The target is glycine cleavage system protein H from Bombilactobacillus: MADKTEEQYFWQEKLDNQHIRLGLNSAGQDEVGEVSFVDFPDDLKEVQAGDPIVSVEGAKSVTELESPIAGHVAKVNVDLLDHPEKINNDNHNDNWVIELY

The starting binder is a nanobody: QVQLQESGGGLVQAGGSLRLSCAASGSSGRLKSMGWYRQAPGKQREFVAISFQGQNYYAGSVKGRFTISRDNAKNTVYLQMNSLEPEDTAVYYCNVRQERQRYWGQGTQVTVSA

This is the structural model for those sequences.
């Protein structure tokens, strides 16, 4: 029996420089559906678990996704500003959202 | 409404440099990003560089040769283009974002001769 209260929407990947990248796993991609717009909250310098880190817009709704972990923001995936559909592909080099340290 | 005024394009020999400028006026609030895109004949418009949330980002093909900078007092973004190659020939477009609105300049031609 699946535990709905513990579902996570993000994969986490530790890079060689010890930074952690976050992106949507398949559950997160299913939650947001087809995406036509991606944006990031203003002043993303440091986040706590539960802080918004990305807004995605589908056909009928806007979803604000929250960080599963705390960290300092190294960078965001600005390619998603022009190519929001990449958030749903299978390549972690394309679909990542934020890099923390 | 935001209006964009681009300048600095022109003809230059390979290995040369140009500096593009784009002044934004008419904004009533903070511009979220200011950046540069380009379109060569017969190709799709591609990302060049963006200043976003206090950080600068570059396309791989220009990293190390181009430098974006922003003067917040003038609401102006610059693109310093060094070591220009014929493949950099394109119309360069300024782009800014304010909230959910994107604004584009009319473009400035950059031509790099061999």
């Amino acid at each position: 029996m699946a535990d709905k209260t513990e579902e996570q929407y993000f994969w986490q990947e530790k890079l060689d420089n010890q930074h952690i990248r976050l992106g949507l796993n398949s559950a997160g991609q299913d939650e947001v559906g087809e995406v036509s717009f991606v944006d990031f909250p203003d002043d993303l310098k440091e986040v706590q678990a539960g802080d918004p880190i990305v807004s995605v817009e589908g056909a009928k709704s806007v979803t604000e996704l929250e960080s599963p972990i705390a960290g300092h923001v190294a960078k965001v995936n600005v390619d998603l500003l022009d190519h929001p559909e990449k958030i749903n592909n299978d390549n972690h080099n394309d679909n990542w959202v934020i890099e923390l340290y | 409404q935001v209006q964009l005024q681009e300048s600095g394009g022109g003809l230059v020999q390979a290995g040369g440099s140009l500096r593009l400028s784009c002044a934004a006026s008419g904004s009533s609030g903070r511009l979220k990003s200011m950046g540069w895109y380009r379109q060569a004949p017969g190709k799709q418009r591609e990302f060049v560089a963006i200043s976003f949330q206090g950080q600068n980002y570059y396309a791989g093909s220009v990293k190390g040769r181009f430098t974006i900078s922003r003067d917040n007092a003038k609401n102006t973004v610059y693109l310093q283009m060094n070591s220009l190659e014929p493949e950099d020939t394109a119309v360069y477009y300024c782009n800014v974002r304010q909230e959910r609105q994107r604004y584009w300049g009319q473009g400035t031609q950059v031509t790099v001769s061999a």

The site combines target strands (Phe37 to Asp39, Glu57, Val73 to Val76), a loop (Phe40 to Leu44) and helical residues (Val78, Leu81, Asp82), mixing acidic side chains with hydrophobic ones. The nanobody meets it with all three binding loops, CDR1 to CDR3, and with framework Tyr37. Its residues are numbered sequentially, not by an antibody scheme.

Every structure and binding effect here is a computed prediction, and nothing has been measured. Each mutant is built from, and compared with, the best design so far, which we call the template.

Quick sanity check on Arg30Thr: gain, loss, or wash?

Result: a predicted wash. Arg30 in CDR1 only grazes target Asp43, and threonine finds no lasting partner, so there seems little to lose. Binder Arg97 picks up contact with target Phe37, but the template stays as it is.

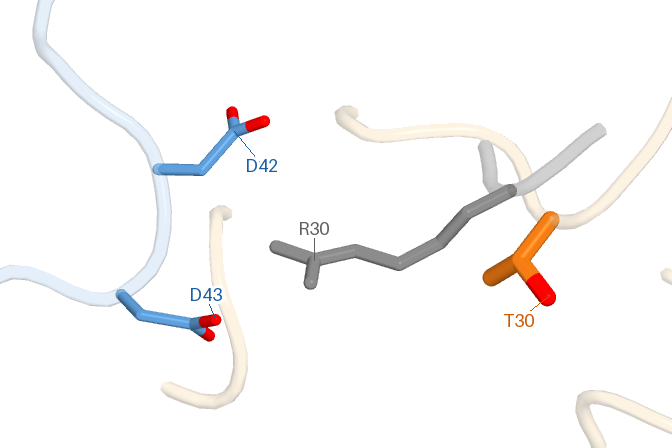
Arg30Thr near target Asp42 and Asp43, with the old side chain gray, the new one orange and target residues blue. Here and below, any dashes link polar atoms that lie close in one sampled model; a bond that most other predictions lack is treated as absent in the text.

Does Arg100Phe make the binder–target association less stable?

Result: yes, far less stable in the prediction. Arg100 in CDR3 lies against target Phe37 and forms a salt bridge with target Glu57. Phenylalanine cannot supply that charge, a plausible cause, though the mutant's pose is too uncertain to inspect.

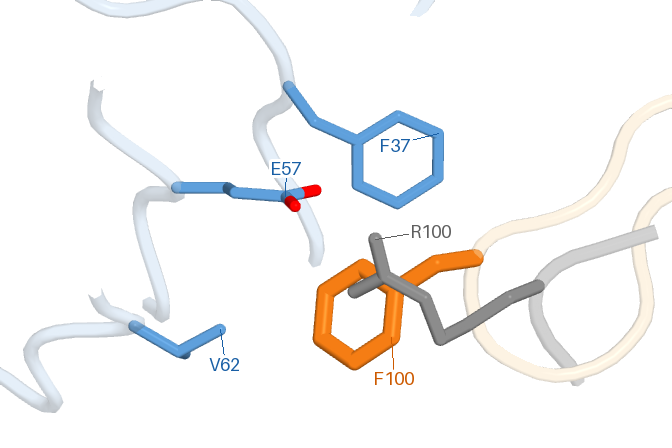
Arg100Phe with target Phe37, Glu57 and Val62.

True or false: Gln53Asn would outperform the template in binding the target.

Result: true, it is predicted to do better. In this CDR2 position, both glutamine and asparagine hydrogen-bond to the backbone of target Pro41, so the contacts do not explain the gain. The shorter side chain may make the same bond while giving up less flexibility. Asn53 joins the template.

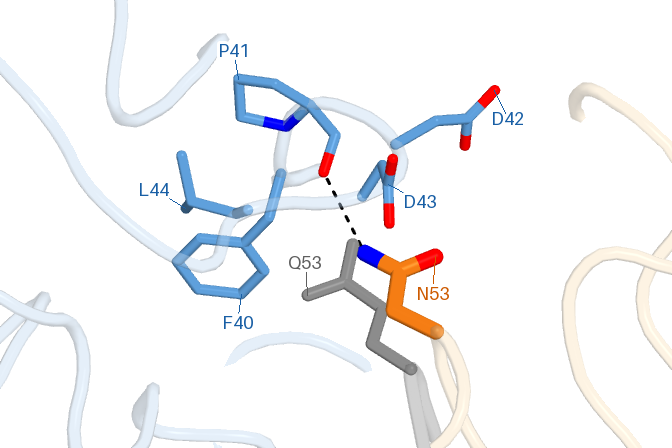
Gln53Asn beside the target loop from Phe40 to Leu44.

Would Phe52Tyr/Gln55Met outcompete the template for the target?

Result: yes, the prediction suggests it would. Phe52 in CDR2 rests on target Phe40, Val76, Val78 and Leu81. Tyrosine keeps all but the Val78 contact and adds hydrogen bonds to target Asp39 and the Phe40 backbone, so its hydroxyl appears to suit the polar rim of this hydrophobic patch.

Nearby, Gln55 only brushes target Ala74, while methionine brushes Val73, Ala74 and Lys75. Binder Asn53 also gains contact with target Asp42 and a hydrogen bond to the Asp43 backbone. This comparison cannot divide the credit, and both mutations are carried forward.

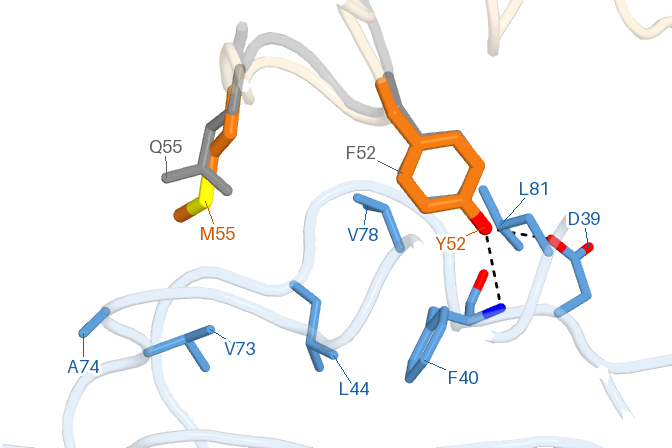
Phe52Tyr/Gln55Met with target residues including Asp39, Phe40, Val73, Ala74 and Leu81.

Is Tyr52Arg/Arg102Thr an improvement over the template?

Result: no, it is a large step backward in predicted binding, with no reliable pose. Arginine replaces the ring that covers the target's hydrophobic patch. In CDR3, threonine cannot keep Arg102's salt bridge with target Asp82 and is probably too short for its hydrogen bond to the Leu81 backbone. Either change could be responsible.

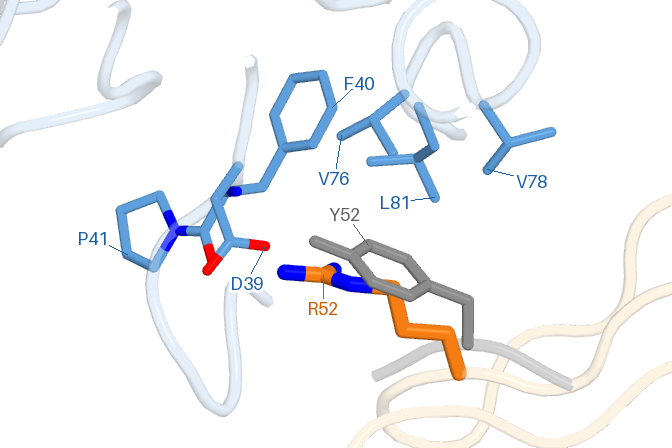
Tyr52Arg, laid onto the template's pose, with target Asp39, Phe40, Pro41, Val76, Val78 and Leu81.

What about Met55Gln: gain, loss, or wash?

Result: a predicted loss. The restored glutamine skims target Ala74 and Lys75 but no longer Val73, and binder Asn53 loses its contacts with target Asp42 and Asp43. This isolates a benefit from Met55, which we keep. Since it touches the target so lightly, it may work partly by positioning the rest of CDR2.

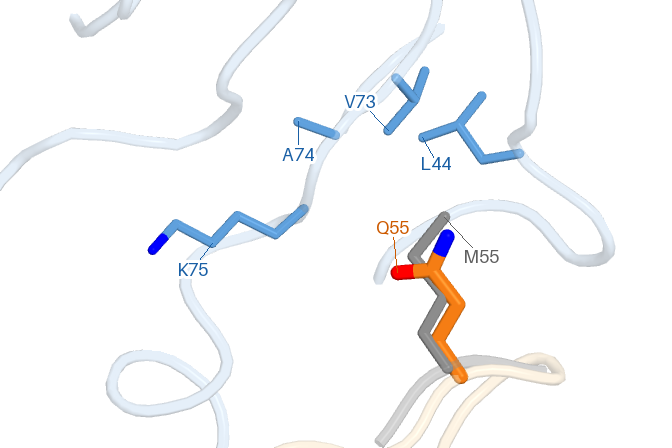
Met55Gln with target Leu44, Val73, Ala74 and Lys75.

Does Arg100Tyr destabilize the complex?

Result: yes, the modelled association becomes less stable. Tyrosine still leans on target Phe37, as arginine does, but the salt bridge with Glu57 is gone. Contact with the ring alone seems insufficient, so Arg100 stays.

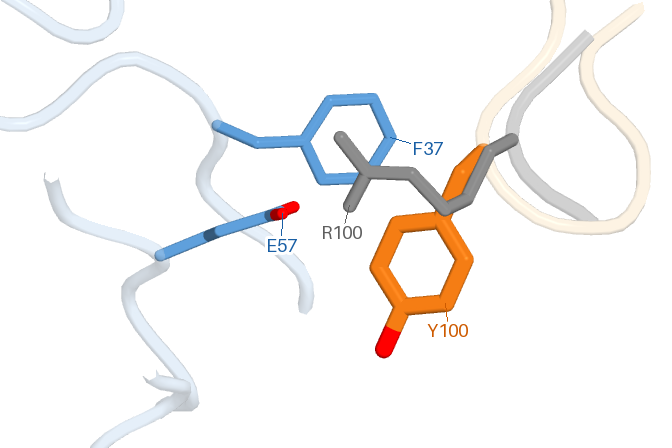
Arg100Tyr with target Phe37 and Glu57.

True or false: Tyr52Leu/Arg100His would bind the target better than the template.

Result: false, it is predicted to do far worse. Leucine loses Tyr52's hydrogen bonds to target Asp39 and Phe40 and reaches the hydrophobic patch only lightly. Histidine keeps contact with target Phe37 but forms no salt bridge with Glu57. Both positions give up polar interactions, and their shares of the damage cannot be separated.

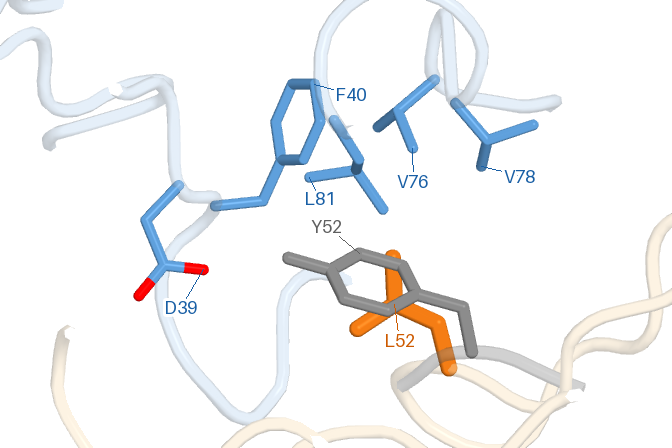
Tyr52Leu with target Asp39, Phe40, Val76, Val78 and Leu81.

Would Asn56Glu outcompete the template?

Result: probably not, as they look evenly matched in the prediction. Neither side chain at this CDR2 position makes a persistent contact with the target. An extra negative charge is apparently tolerated this far from the acidic site, and the template keeps Asn56.

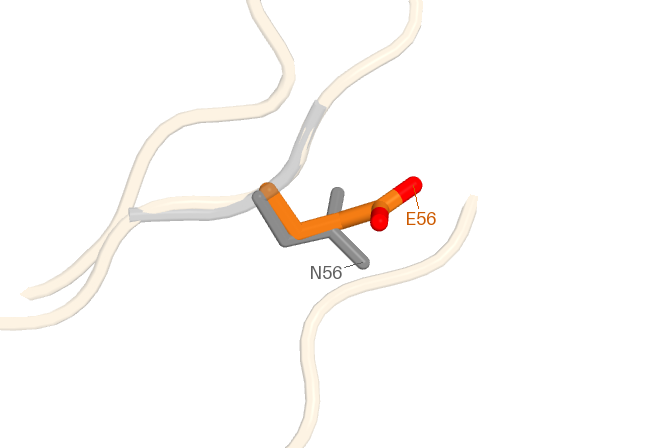
Asn56Glu, with no target residue close enough to be drawn.

Is Asn53Gln/Glu99Gly an improvement for binding the target?

Result: no, it is a predicted step backward. Glutamine keeps the hydrogen bond to the target's Pro41 backbone and adds one to Phe40, but gives up Asn53's contacts with Asp42 and Asp43. In CDR3, Glu99 just grazes target Phe37, while glycine makes no consistent contact. Binder Arg97 also trades target Phe37 for a salt bridge with Asp82. The earlier preference for asparagine casts suspicion on Gln53, but this pair alone cannot settle it.

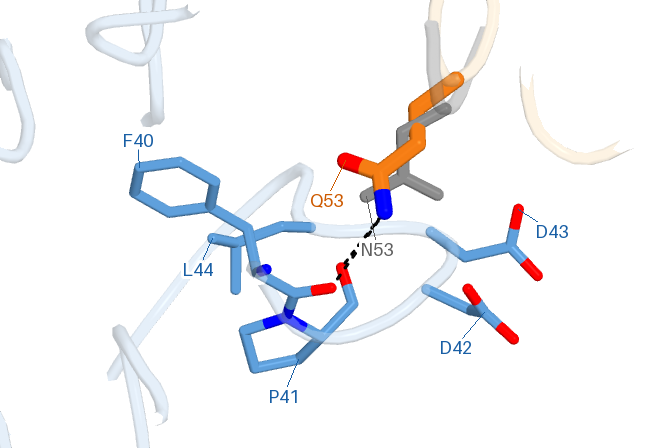
Asn53Gln with target Phe40, Pro41, Asp42, Asp43 and Leu44.

Quick check on Arg97Tyr/Arg100Ser: gain, loss, or wash?

Result: a large predicted loss. In the template, Arg97 of CDR3 lies against target Phe37 and Leu81 and hydrogen-bonds to the Val38 backbone. Tyrosine keeps the packing but not the bond. Serine at 100 touches target Phe37 without bridging to Glu57.

Elsewhere, binder Tyr37 loses its hydrogen bond to target Asp82, while binder Lys32 gains packing against target Asp39. The retained hydrophobic contacts apparently cannot make up for the lost polar ones, though neither mutation is isolated.

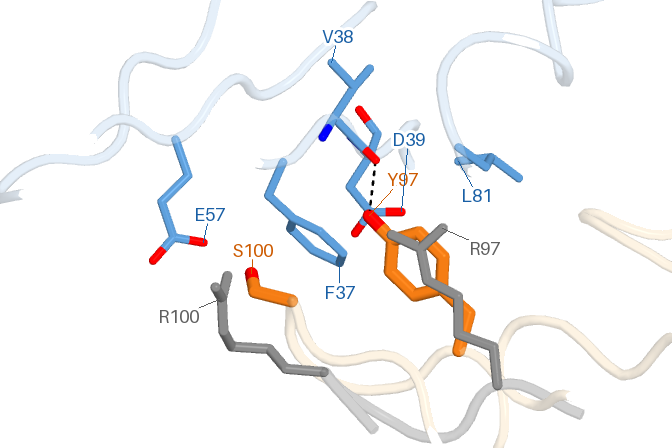
Arg97Tyr/Arg100Ser with target Phe37, Val38, Asp39, Glu57 and Leu81.

Does Ile50Tyr/Arg97Ser make the association less stable?

Result: yes, it is predicted to be much less stable, and the model cannot place the binder with confidence. Ile50 in CDR2 sits against target Val78, where a tyrosine may be too bulky. Serine is probably too short to reproduce Arg97's contacts with target Phe37, Val38 and Leu81. Without a dependable pose, both explanations are conjecture.

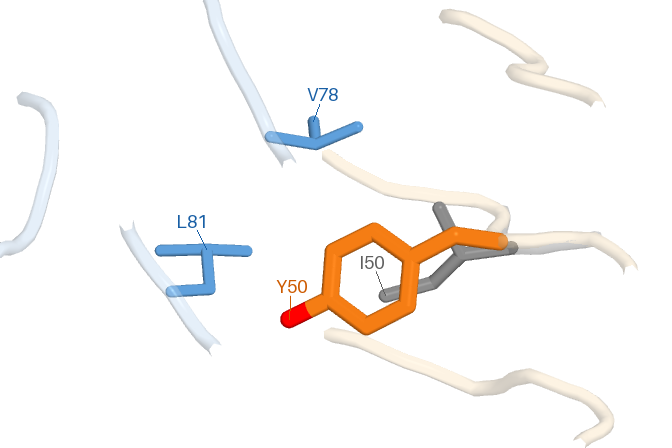
Ile50Tyr, laid onto the template's pose, with target Val78 and Leu81.

True or false: Arg100Phe would outperform the template now that it carries Tyr52, Asn53 and Met55.

Result: false, predicted binding is again far worse. This time there is a pose to read: phenylalanine touches both target Phe37 and Glu57, but offers the carboxylate no countercharge. Tyrosine also loses the salt bridge yet suffers less, a difference the contacts do not explain.

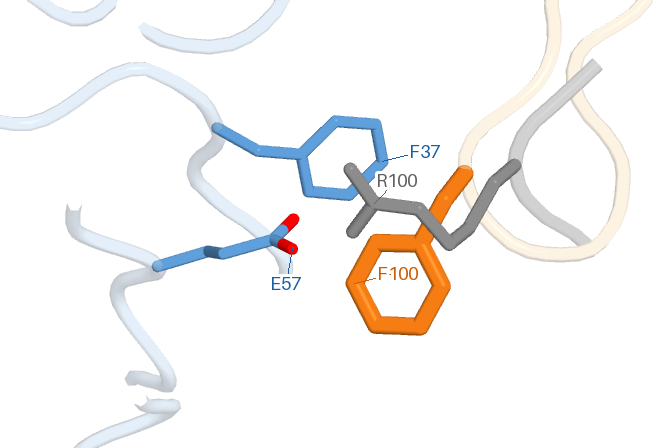
Arg100Phe with target Phe37 and Glu57.

Would Ile50Tyr/Arg97Met outcompete the template for the target?

Result: no, it is expected to lose by a wide margin, and its pose is unreliable. Methionine approaches arginine's length but cannot donate the hydrogen bond to the target's Val38 backbone. Tyrosine again replaces the isoleucine beside target Val78. Both Ile50Tyr mutants also remove Arg97, so we cannot blame either position alone.

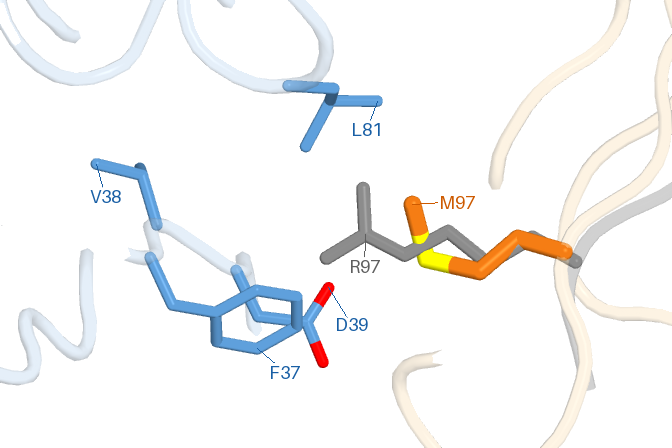
Arg97Met with target Phe37, Val38, Asp39 and Leu81.

Is Lys32Glu/Arg102His an improvement over the template?

Result: no, the prediction is a large step backward. Lys32 in CDR1 forms salt bridges with target Asp39 and Asp42 and hydrogen-bonds to the Phe40 backbone. Glutamate loses all of these and puts a negative charge close to Asp39. Histidine keeps Arg102's bond to the target's Leu81 backbone but drops the salt bridge with Asp82.

The surroundings shift too. Binder Arg45 and Trp104 engage target Asp82, and binder Asn53 bonds to the target's Phe40 backbone. Meanwhile binder Tyr37, Asn53 and Tyr57 lose their hydrogen bonds to target Asp82, Asp43 and Val76, respectively. Poorer charge matching is the likely cause, with either mutation able to contribute.

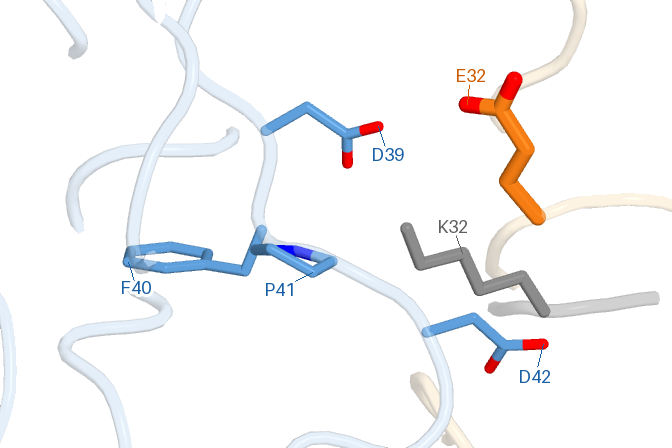
Lys32Glu with target Asp39, Phe40, Pro41 and Asp42.

And Glu99Gly by itself: gain, loss, or wash?

Result: a predicted gain, and Gly99 joins the template. Both residues make only glancing contact with target Phe37, so the contacts offer no explanation. Removing a negative charge near an acidic surface may help, or glycine may let CDR3 bend more comfortably. The result also points to Asn53Gln as the liability when the two were paired.

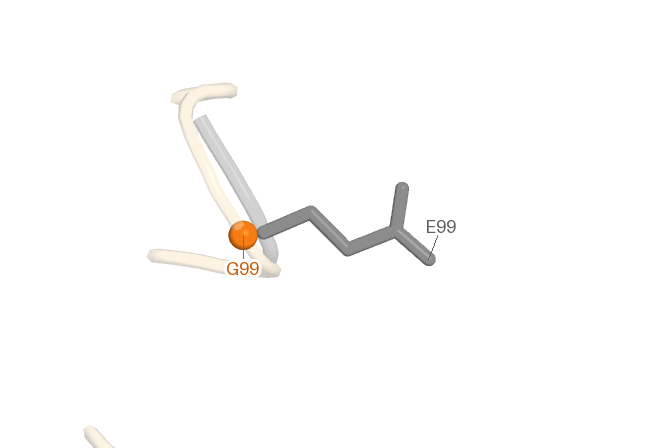
Glu99Gly, with no target residue close enough to be drawn.

The best design overall carries Phe52Tyr/Gln53Asn/Gln55Met/Glu99Gly. It is predicted to bind far better than the starting nanobody, with a confidently modelled interface.

Its sequence is: QVQLQESGGGLVQAGGSLRLSCAASGSSGRLKSMGWYRQAPGKQREFVAISYNGMNYYAGSVKGRFTISRDNAKNTVYLQMNSLEPEDTAVYYCNVRQGRQRYWGQGTQVTVSA

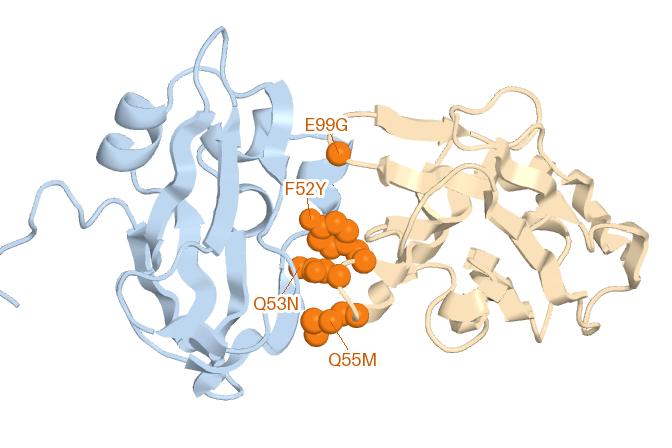
The final complex, with the target pale blue, the binder pale orange and side chains that differ from the start as orange spheres.

So what does this target want? The predictions favor positive binder side chains facing its acids: Lys32 at target Asp39 and Asp42, Arg100 at Glu57, and Arg102 at Asp82, which binder Tyr37 also hydrogen-bonds. The case is clearest for Arg100, the only one of these mutated alone.

Over the hydrophobic surface, they favor side chains that both pack and hydrogen-bond. Binder Tyr52 covers target Phe40, Val76, Val78 and Leu81 while bonding to Asp39 and the Phe40 backbone. Binder Tyr57 and Arg97 pair their packing with bonds to the target backbone at Val76 and Val38, and binder Ile50 adds a compact contact with target Val78. Around that core, the binder does better with a short amide at 53, methionine at 55 and glycine at 99, while the swaps tried at 30 and 56 make little difference.

The predictions argue against replacing Arg100 with an aromatic ring or lengthening Asn53. On the less certain evidence of paired mutations, they also disfavor an acid at 32, a bulky ring at 50, and giving up Tyr52, Arg97 or Arg102.